On this target, the residue that catches the eye is a tryptophan on one of the strands. It sits beside a second strand's phenylalanine and a helix that supplies another phenylalanine and a leucine, so one end of the site is greasy and aromatic. Further along, the surface turns acidic, with two neighbouring glutamates, and then comes a stretch of serine, valine and methionine. The target is an EthD domain-containing protein from Helotiales, and the binder is an 87-residue minibinder that meets it with two helices.

Everything below, structures and outcomes alike, was computed by a structure prediction model. Nothing was measured, and whether any of these designs really binds is unknown.

Target sequence: MAPTTVTFLYPVVPVTSKPFNFEYYLATHMPWVQKSWSKFGLQKWEVMKLDPVGGYTTELIMHWESLEAFRKALEEDSVDIMADIPNFSTVSPVQIWGDVVGGN

Starting binder: NGKPLSEEEAIELAKKLRYAAAFIAKEYGVELENFEYELNEGGKLIMEVELIRKGKTVSTLLDSDMSPSEMTAAIMAAAERLLELTQ

Co-folded model of the target and the binder:
């Protein structure tokens, strides 16, 4: 099974909306995700503060053993993790995934 | 998970499951079309999840006696059936 990346992109929001909460995300949400999903094959994650000219403010990249591993984590332990999103974002992320087909 | 739910607990669970269904659907490349729920007299929450792709739909039933993982597995199975139907 091929290694897989799963990416969540959080869109730019209107200036009247709350901005993405990086402090909560990094201090609370992502440690919870790591604790819960490491056993299913989450190998590494990175969070980026993006230049908003591209239409997005925040990117999470997750490196998984396989897509099947990620889907197992979604099946077994995801409902409460996903319900936490309103605590750091007023919008749902765009979800992108794919097999790694090259790299160094 | 077998215990009777209050109305407030049922609404909270339904909101979590609607969000989870929408999120999982997108992960499979399908969409959540409809989500309905009802709390029966015995405090059992029953939910109907309807997924859509290319104008075709697949539905699955969830209830509060199921574990969270059984609920997500049912949503994933519905998404897979929909993909096979609309390949």

The tryptophan is the target's W97, its neighbours are F8, F70 and L74, and the glutamates are E75 and E76. In the starting design, the binder's helix 1 ran past W97, M82 and V79, while its helix 2 lay along E75 and E76. Each variant below was built on the best design so far, which I'll call the reference.

**Variant 1: I24→V and E27→L**

Honestly, the I24→V, E27→L mutant looked like a step backward in the predictions, so the reference stayed as it was. Both positions are on helix 1. E27 had been lying against the target's F70, L74 and W97, with a hydrogen bond to Q95. L27 kept those three neighbours and rested on Q95 as well, which suits a greasy patch. I24 had only grazed M82, and the shorter V24 lost even that. The smaller side chain may have cost something, but the pair was never separated, so that is a guess.

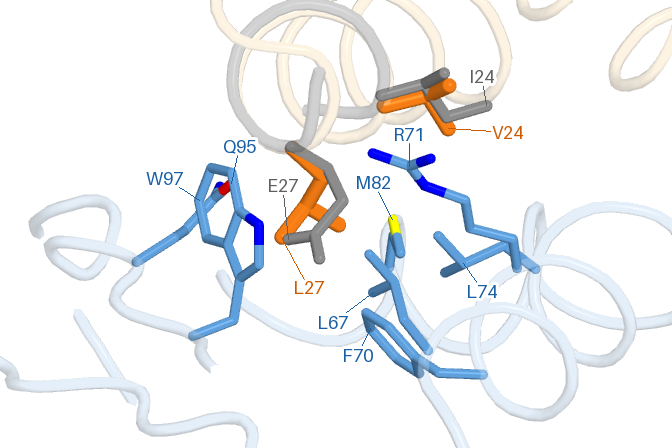
Close-up of I24→V and E27→L, with the old side chains gray, the new ones orange and the target's residues, including F70, L74, Q95 and W97, blue. Each close-up shows one of several predicted models, with close polar atoms joined by dashes; the description keeps to bonds found in a majority of the models.

**Variant 2: A20→G, F23→M and T72→S**

As long as A20→G, F23→M and T72→S were included, the binder was predicted to track the reference closely, and the reference was kept. On helix 1, G20 still only brushed the target's V79 and M82. F23 had covered F8, M82, P93 and Q95; M23 moved to M82, I85 and S92 and kept the backbone hydrogen bond to Q95. On helix 2, the hydroxyl of residue 72 swapped a hydrogen bond to the backbone of E75 for bonds to S78 and to the backbone of S78 and V79. The likeliest reading is that gains and losses cancelled, since K16 also lost its salt bridge to D80.

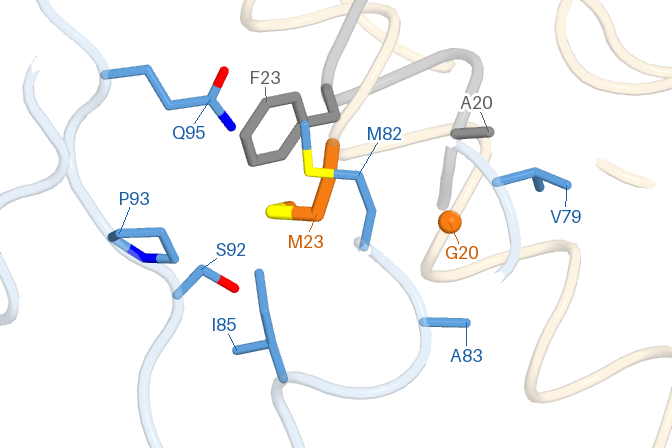
Close-up of A20→G and F23→M beside the target's V79, M82, S92, P93 and Q95.

**Variant 3: E27→L, T72→S and M76→A**

One would expect the E27→L, T72→S, M76→A variant, compared with the reference, to bind the target much more tightly; it was predicted far better and became the new reference. L27, on helix 1, lay against the target's F8, F70, L74, Q95 and W97, where E27 had put a charge among mostly greasy side chains. On helix 2, S72 again bonded to S78 and to the backbone of S78 and V79, and A76 gave up M76's contact with L74 but stayed against E75. Swapping a charge for a greasy side chain beside W97 probably helped, though the three substitutions arrived together and can't be credited singly.

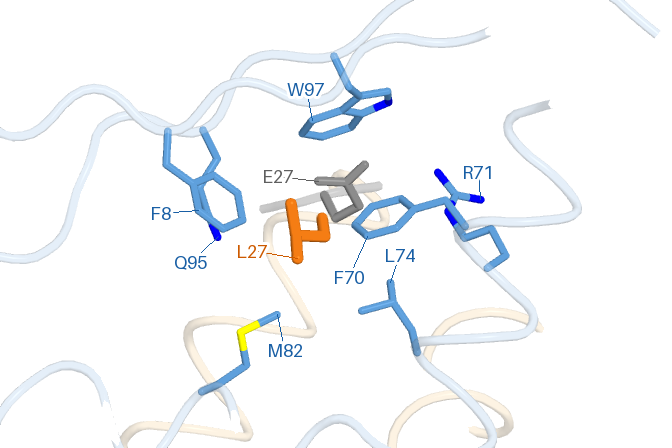
Close-up of E27→L among the target's F8, F70, L74, Q95 and W97.

**Variant 4: L27→V and L83→E**

The binder with L27→V and L83→E far underperformed the reference in the predictions, so the reference stood. On helix 1, V27 still touched the target's F70, L74 and W97 but no longer reached F8 or Q95, as you might expect from a shorter side chain. On helix 2, L83 had only grazed the target's R71, and E83 formed a salt bridge with it. Opposite charges should suit each other there, yet the new bridge did not make up for whatever else was lost. Y19's hydrogen bond to S92 also disappeared.

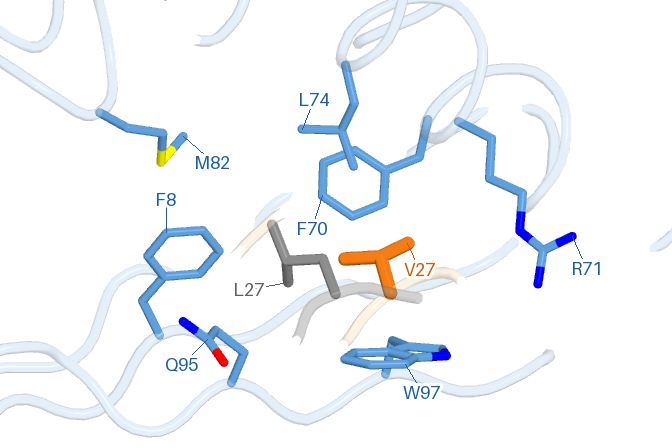
Close-up of L27→V beside the target's F8, F70, L74, Q95 and W97.

**Variant 5: Y19→H and P68→F**

Honestly, the Y19→H, P68→F mutant looked like a step backward, predicted worse than the reference, which was retained. Y19, on helix 1, had nestled against the target's M82, I85 and P86 and hydrogen-bonded to S92. H19 held no steady contact at all. F68, on helix 2, kept P68's contact with D80 and added V79. Losing the tyrosine's greasy ring and its hydrogen bond is the probable cost, and the extra phenylalanine contact didn't cover it.

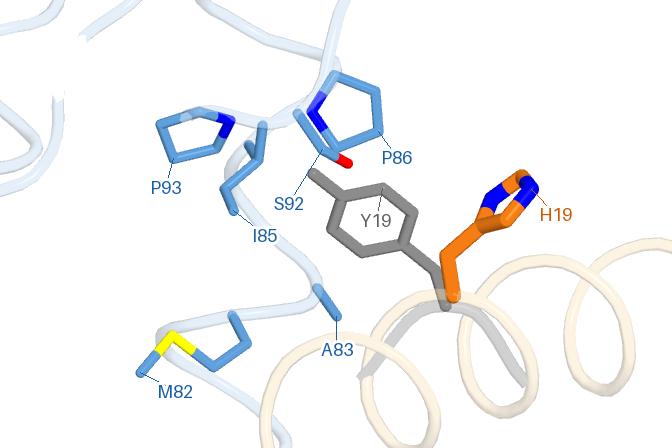
Close-up of Y19→H near the target's M82, I85, P86 and S92.

**Variant 6: S69→D and S72→D**

As long as S69→D and S72→D were included, the binder was predicted to underperform the reference by a wide margin, and the reference was unchanged. Both serines are on helix 2. S69 had bonded to the backbone of the target's E76, and S72 to S78 and to the backbone of S78 and V79. With two aspartates there, the model found no binding pose it could trust. Putting negative charge near E75 and E76 invites repulsion, which is a reasonable suspect.

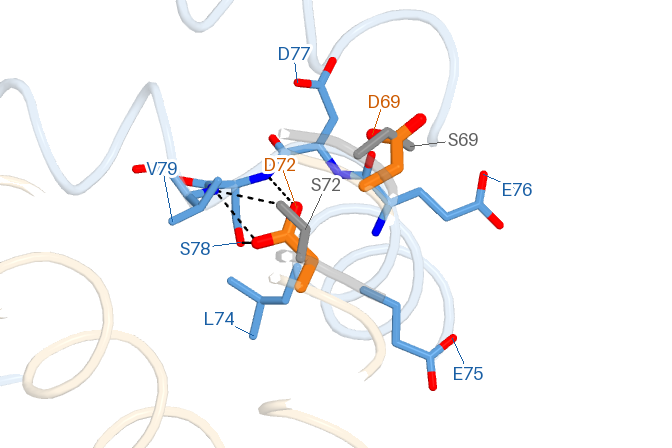
Close-up of S69→D and S72→D facing the target's E75, E76, S78 and V79.

**Variant 7: K26→Y and L27→M**

One would expect the K26→Y, L27→M variant, compared with the reference, to bind the target far more weakly, so it was not carried forward. On helix 1, Y26 kept K26's contact with the target's Q95 and added W97. M27 stayed with F70, L74, Q95 and W97 but lost F8 and the backbone hydrogen bond to R71. Y19 also came away from M82. These losses look modest beside the size of the predicted drop, so the contacts explain only part of it.

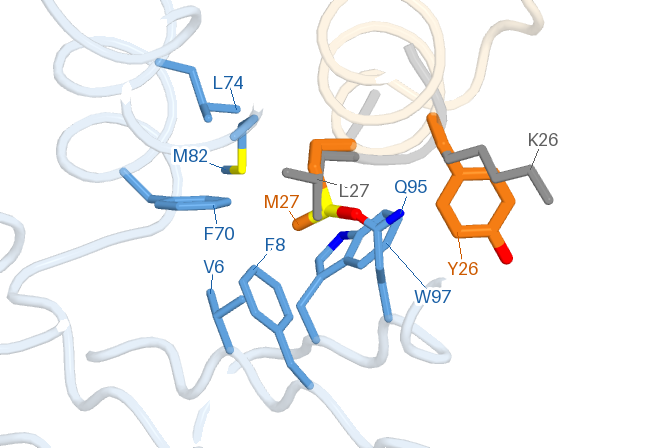
Close-up of K26→Y and L27→M around the target's F8, F70, L74, Q95 and W97.

**Variant 8: K16→S, A20→Q and A76→R**

The binder with K16→S, A20→Q and A76→R was predicted to fall far short of the reference, which stayed in place. In the reference, K16 and A20 on helix 1 rested on the target's A83 and V79, and A76 on helix 2 sat against E75. The variant gave no reliable pose, so its new contacts can't be read. A20→Q put a larger, polar side chain where a small one had met V79, which may have been hard to fit.

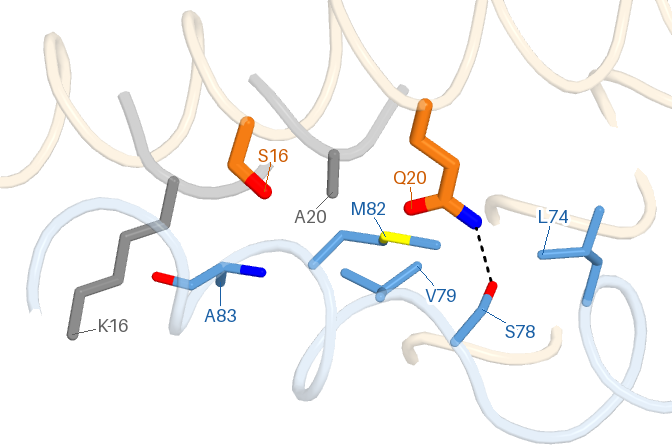
Close-up of K16→S and A20→Q near the target's V79, M82 and A83.

**Variant 9: F23→W, L27→I and I75→M**

Honestly, the F23→W, L27→I, I75→M mutant looked like a large step backward in the predictions, and the reference held. F23 and L27, on helix 1, had between them covered the target's F8, F70, L74, M82, I85, P93, Q95 and W97. I75, on helix 2, had only skimmed V79. All three replacements are greasy, yet the model lost confidence in how the binder docked. The bulk of W23 is one possible culprit, but nothing here isolates it.

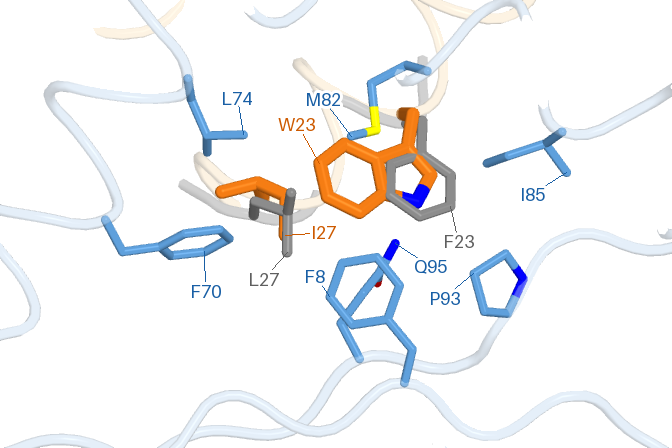
Close-up of F23→W and L27→I by the target's F8, F70, M82, P93 and Q95.

**Variant 10: K26→Y, L27→M and A76→V**

As long as K26→Y, L27→M and A76→V were included, the binder was predicted to underperform the reference by a lot, so nothing was carried over. This is variant 7 plus A76→V on helix 2. M27 now kept every contact L27 had made with the target, including F8 and the backbone hydrogen bond to R71. Y26 touched Q95 and W97, and V76 stayed on E75. Y19 and I24 did lose M82, but the contacts don't really account for so large a drop.

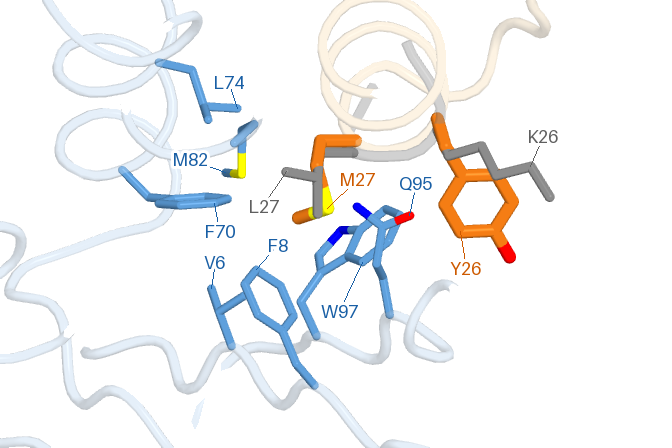
Close-up of K26→Y and L27→M around the target's F8, F70, L74, Q95 and W97.

**Variant 11: M71→Y and S72→E**

One would expect the M71→Y, S72→E variant, compared with the reference, to bind the target far more weakly, and the reference was kept. Both positions are on helix 2. M71 had rested on the target's V79, and S72 had made its hydrogen bonds to S78 and the S78 and V79 backbone. No dependable pose came back. E72 is bulkier than serine and brings negative charge close to E75, which probably didn't help, though Y71 changed at the same time.

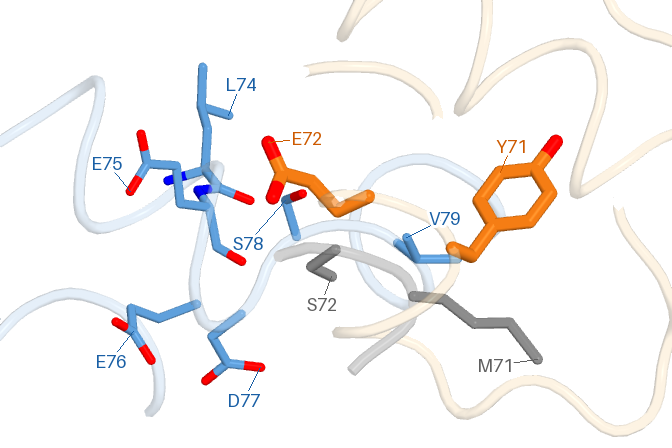
Close-up of M71→Y and S72→E near the target's E75, S78 and V79.

**Variant 12: L27→Y and S69→K**

The binder with L27→Y and S69→K far underperformed the reference in the predictions, leaving the reference as it was. Y27, on helix 1, stayed against the target's F70, L74 and W97 but lost F8, Q95 and the backbone hydrogen bond to R71. On helix 2, K69 traded S69's hydrogen bond to the E76 backbone for a salt bridge with the E76 side chain. That charge pairing is sensible chemistry, but it didn't rescue the variant. The tyrosine's size and polar hydroxyl may have suited the greasy patch less well than leucine.

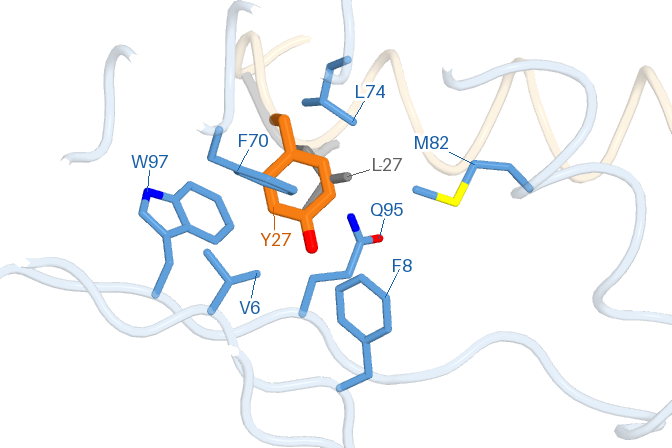
Close-up of L27→Y among the target's F8, F70, L74, Q95 and W97.

**Variant 13: F23→M and M71→R**

Honestly, the F23→M, M71→R mutant looked like an improvement, predicted better than the reference, and it became the new one. M23, on helix 1, touched the target's M82 and S92 and kept the backbone hydrogen bond to Q95, but gave up F23's contacts with F8, I85 and P93. On helix 2, R71 held the same contact with V79 that M71 had. Fewer contacts with a better outcome is not something the contact list explains. An arginine near an acidic surface could help through overall charge, but no salt bridge was seen.

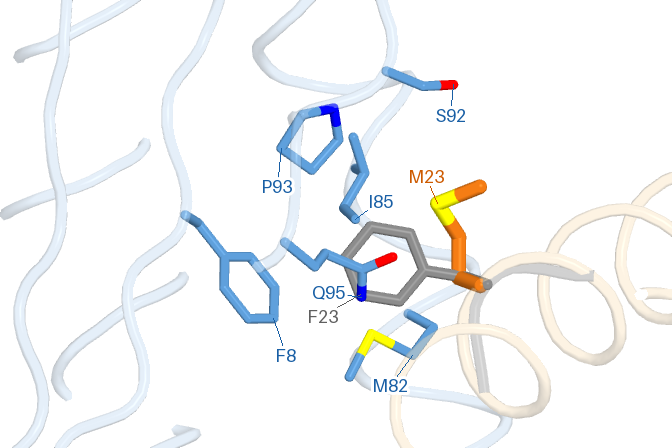
Close-up of F23→M beside the target's F8, M82, I85, S92 and Q95.

**Variant 14: M23→F, L27→M and S72→V**

As long as M23→F, L27→M and S72→V were included, the binder was predicted to fall far behind the reference, which remained. On helix 1, F23 regained the target's F8, I85 and P93, while M27 lost only F8. On helix 2, V72 sat against E75 but, having no hydroxyl, lost every hydrogen bond S72 had made to S78 and the V79 backbone. That loss is a plausible cause, though the three substitutions can't be told apart.

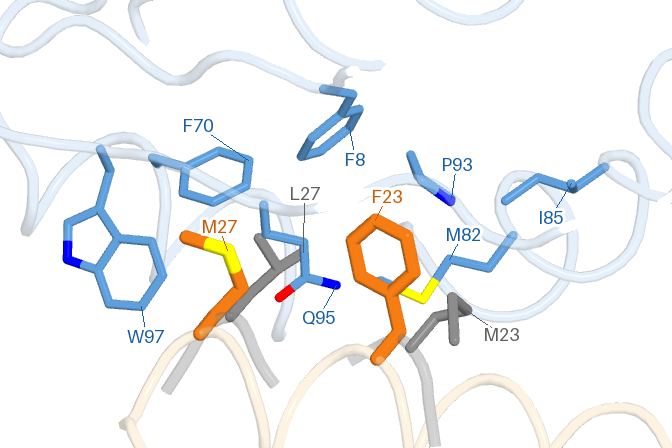
Close-up of M23→F and L27→M by the target's F8, F70, M82, P93 and W97.

**Variant 15: Y19→Q and G29→I**

One would expect the Y19→Q, G29→I variant, compared with the reference, to bind the target far more weakly, so the reference carried on. On helix 1, Q19 formed a hydrogen bond to the backbone of the target's M82 but lost Y19's contacts with M82, I85 and P86 and its bond to S92. In the loop, I29 merely grazed R71 and W97. Glutamine is polar and has no ring to cover those greasy residues, which probably hurt.

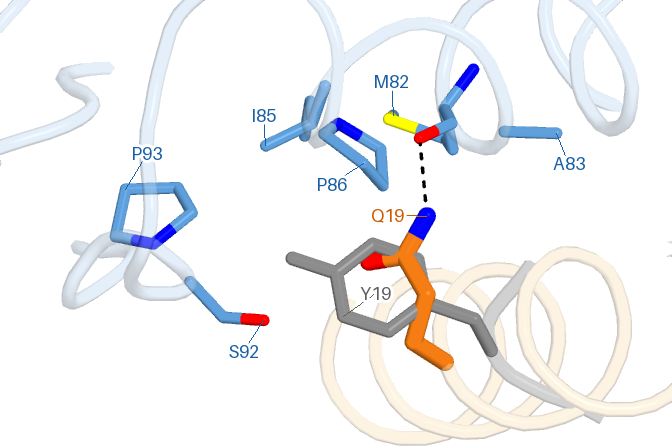
Close-up of Y19→Q near the target's M82, I85, P86 and S92.

**Variant 16: Y28→W, G29→S and A76→K**

The binder with Y28→W, G29→S and A76→K was predicted to do far worse than the reference, and was dropped. W28, at the end of helix 1, kept the target's R71 but lost L74. S29, in the loop, only brushed R71 and W97. K76, on helix 2, gained a salt bridge with E75, a natural match of charges. S69 lost its bond to the E76 backbone, but the contacts don't explain the size of the fall.

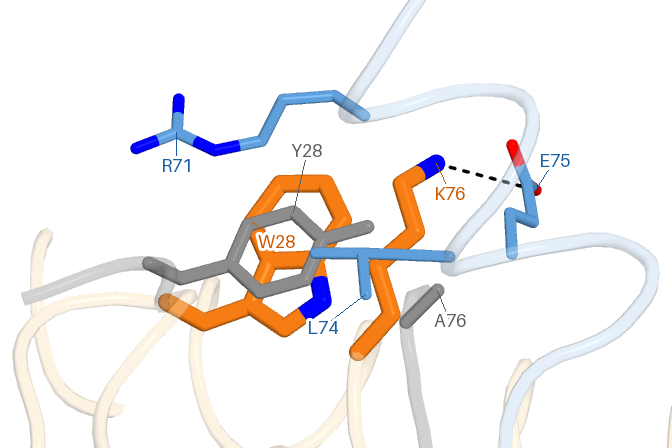
Close-up of Y28→W and A76→K by the target's R71, L74 and E75.

**Variant 17: Y19→R and L27→K**

Honestly, the Y19→R, L27→K mutant looked like a big step backward in the predictions, and the reference was untouched. Both helix 1 positions had been anchored in greasy surroundings: Y19 on the target's M82, I85 and P86, L27 on F8, F70, L74 and W97. With positive charges at both, no trustworthy pose emerged. Burying charge against greasy side chains is usually costly, and that is the likely trouble.

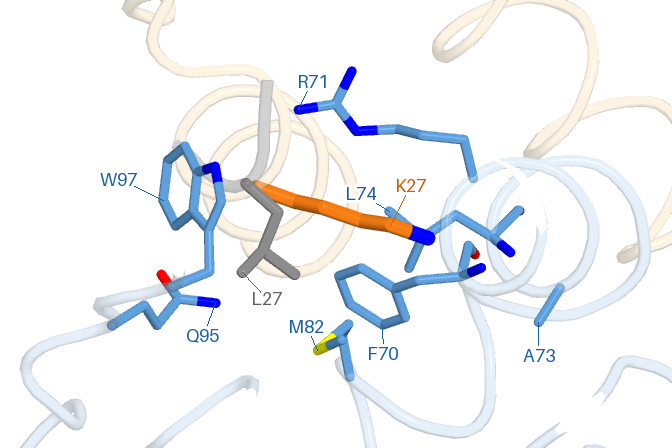
Close-up of L27→K, laid onto the earlier design's pose, near the target's F70, L74, Q95 and W97.

**Variant 18: K16→T, S72→A and A73→K**

As long as K16→T, S72→A and A73→K were included, the binder was predicted to underperform the reference heavily, so the reference stood. K16, on helix 1, had only skimmed the target's A83. On helix 2, S72 supplied its hydrogen bonds to S78 and the V79 backbone, and A73 shared a backbone-to-backbone hydrogen bond with E75. The model offered no pose worth reading. A72 has no hydroxyl to make those bonds, which may be part of it.

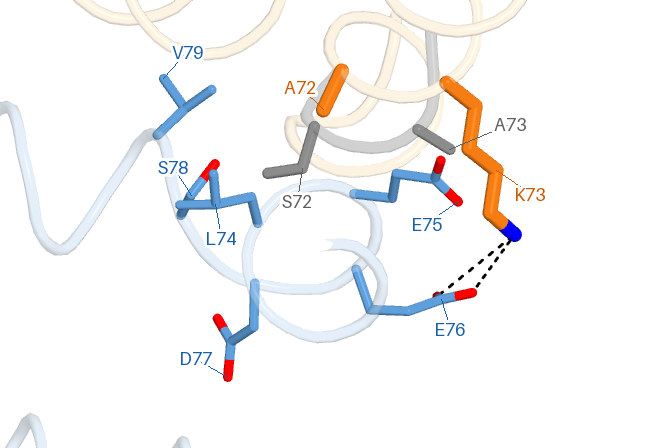
Close-up of S72→A and A73→K facing the target's E75, E76, S78 and V79.

The best design overall was therefore variant 13, predicted far better than the start. It carries F23→M, E27→L, M71→R, T72→S and M76→A.

Final binder: NGKPLSEEEAIELAKKLRYAAAMIAKLYGVELENFEYELNEGGKLIMEVELIRKGKTVSTLLDSDMSPSERSAAIAAAAERLLELTQ

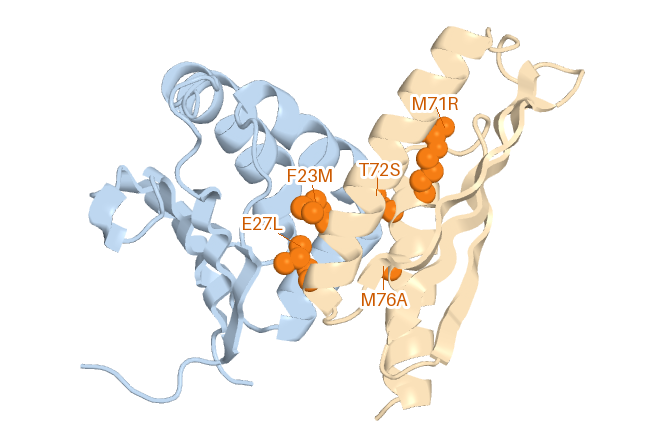
The whole final complex, with the target pale blue, the binder pale orange and the side chains that differ from the start shown as orange spheres.

**What this target wants from a binder**

The predictions favor a leucine at position 27, against the target's F8, F70, L74 and W97. Valine, isoleucine, methionine, tyrosine and lysine all appeared in variants that fell far behind, though always with other substitutions. They also favor tyrosine at 19, greasy enough for M82, I85 and P86 and able to hydrogen-bond to S92; histidine, glutamine and arginine all came with losses.

On helix 2, a small hydroxyl side chain looks best at 72. Serine reached S78 and the V79 backbone, while aspartate, glutamate, valine and alanine all sat in variants that dropped sharply. Alanine at 76, against E75, was in both best designs, and neither a larger side chain nor a salt bridge there went with a gain. Position 23 is less settled: methionine is in the final design, but phenylalanine served the earlier reference well.

What to avoid, on these predictions, is charge in the greasy patch around W97 and added acid facing E75 and E76. Nor should a new salt bridge be counted on to pay for lost contacts elsewhere: those at 69, 76 and 83 all came in variants that fell far short. Since most substitutions were tried in company, these are leanings, and single changes would be the way to test them.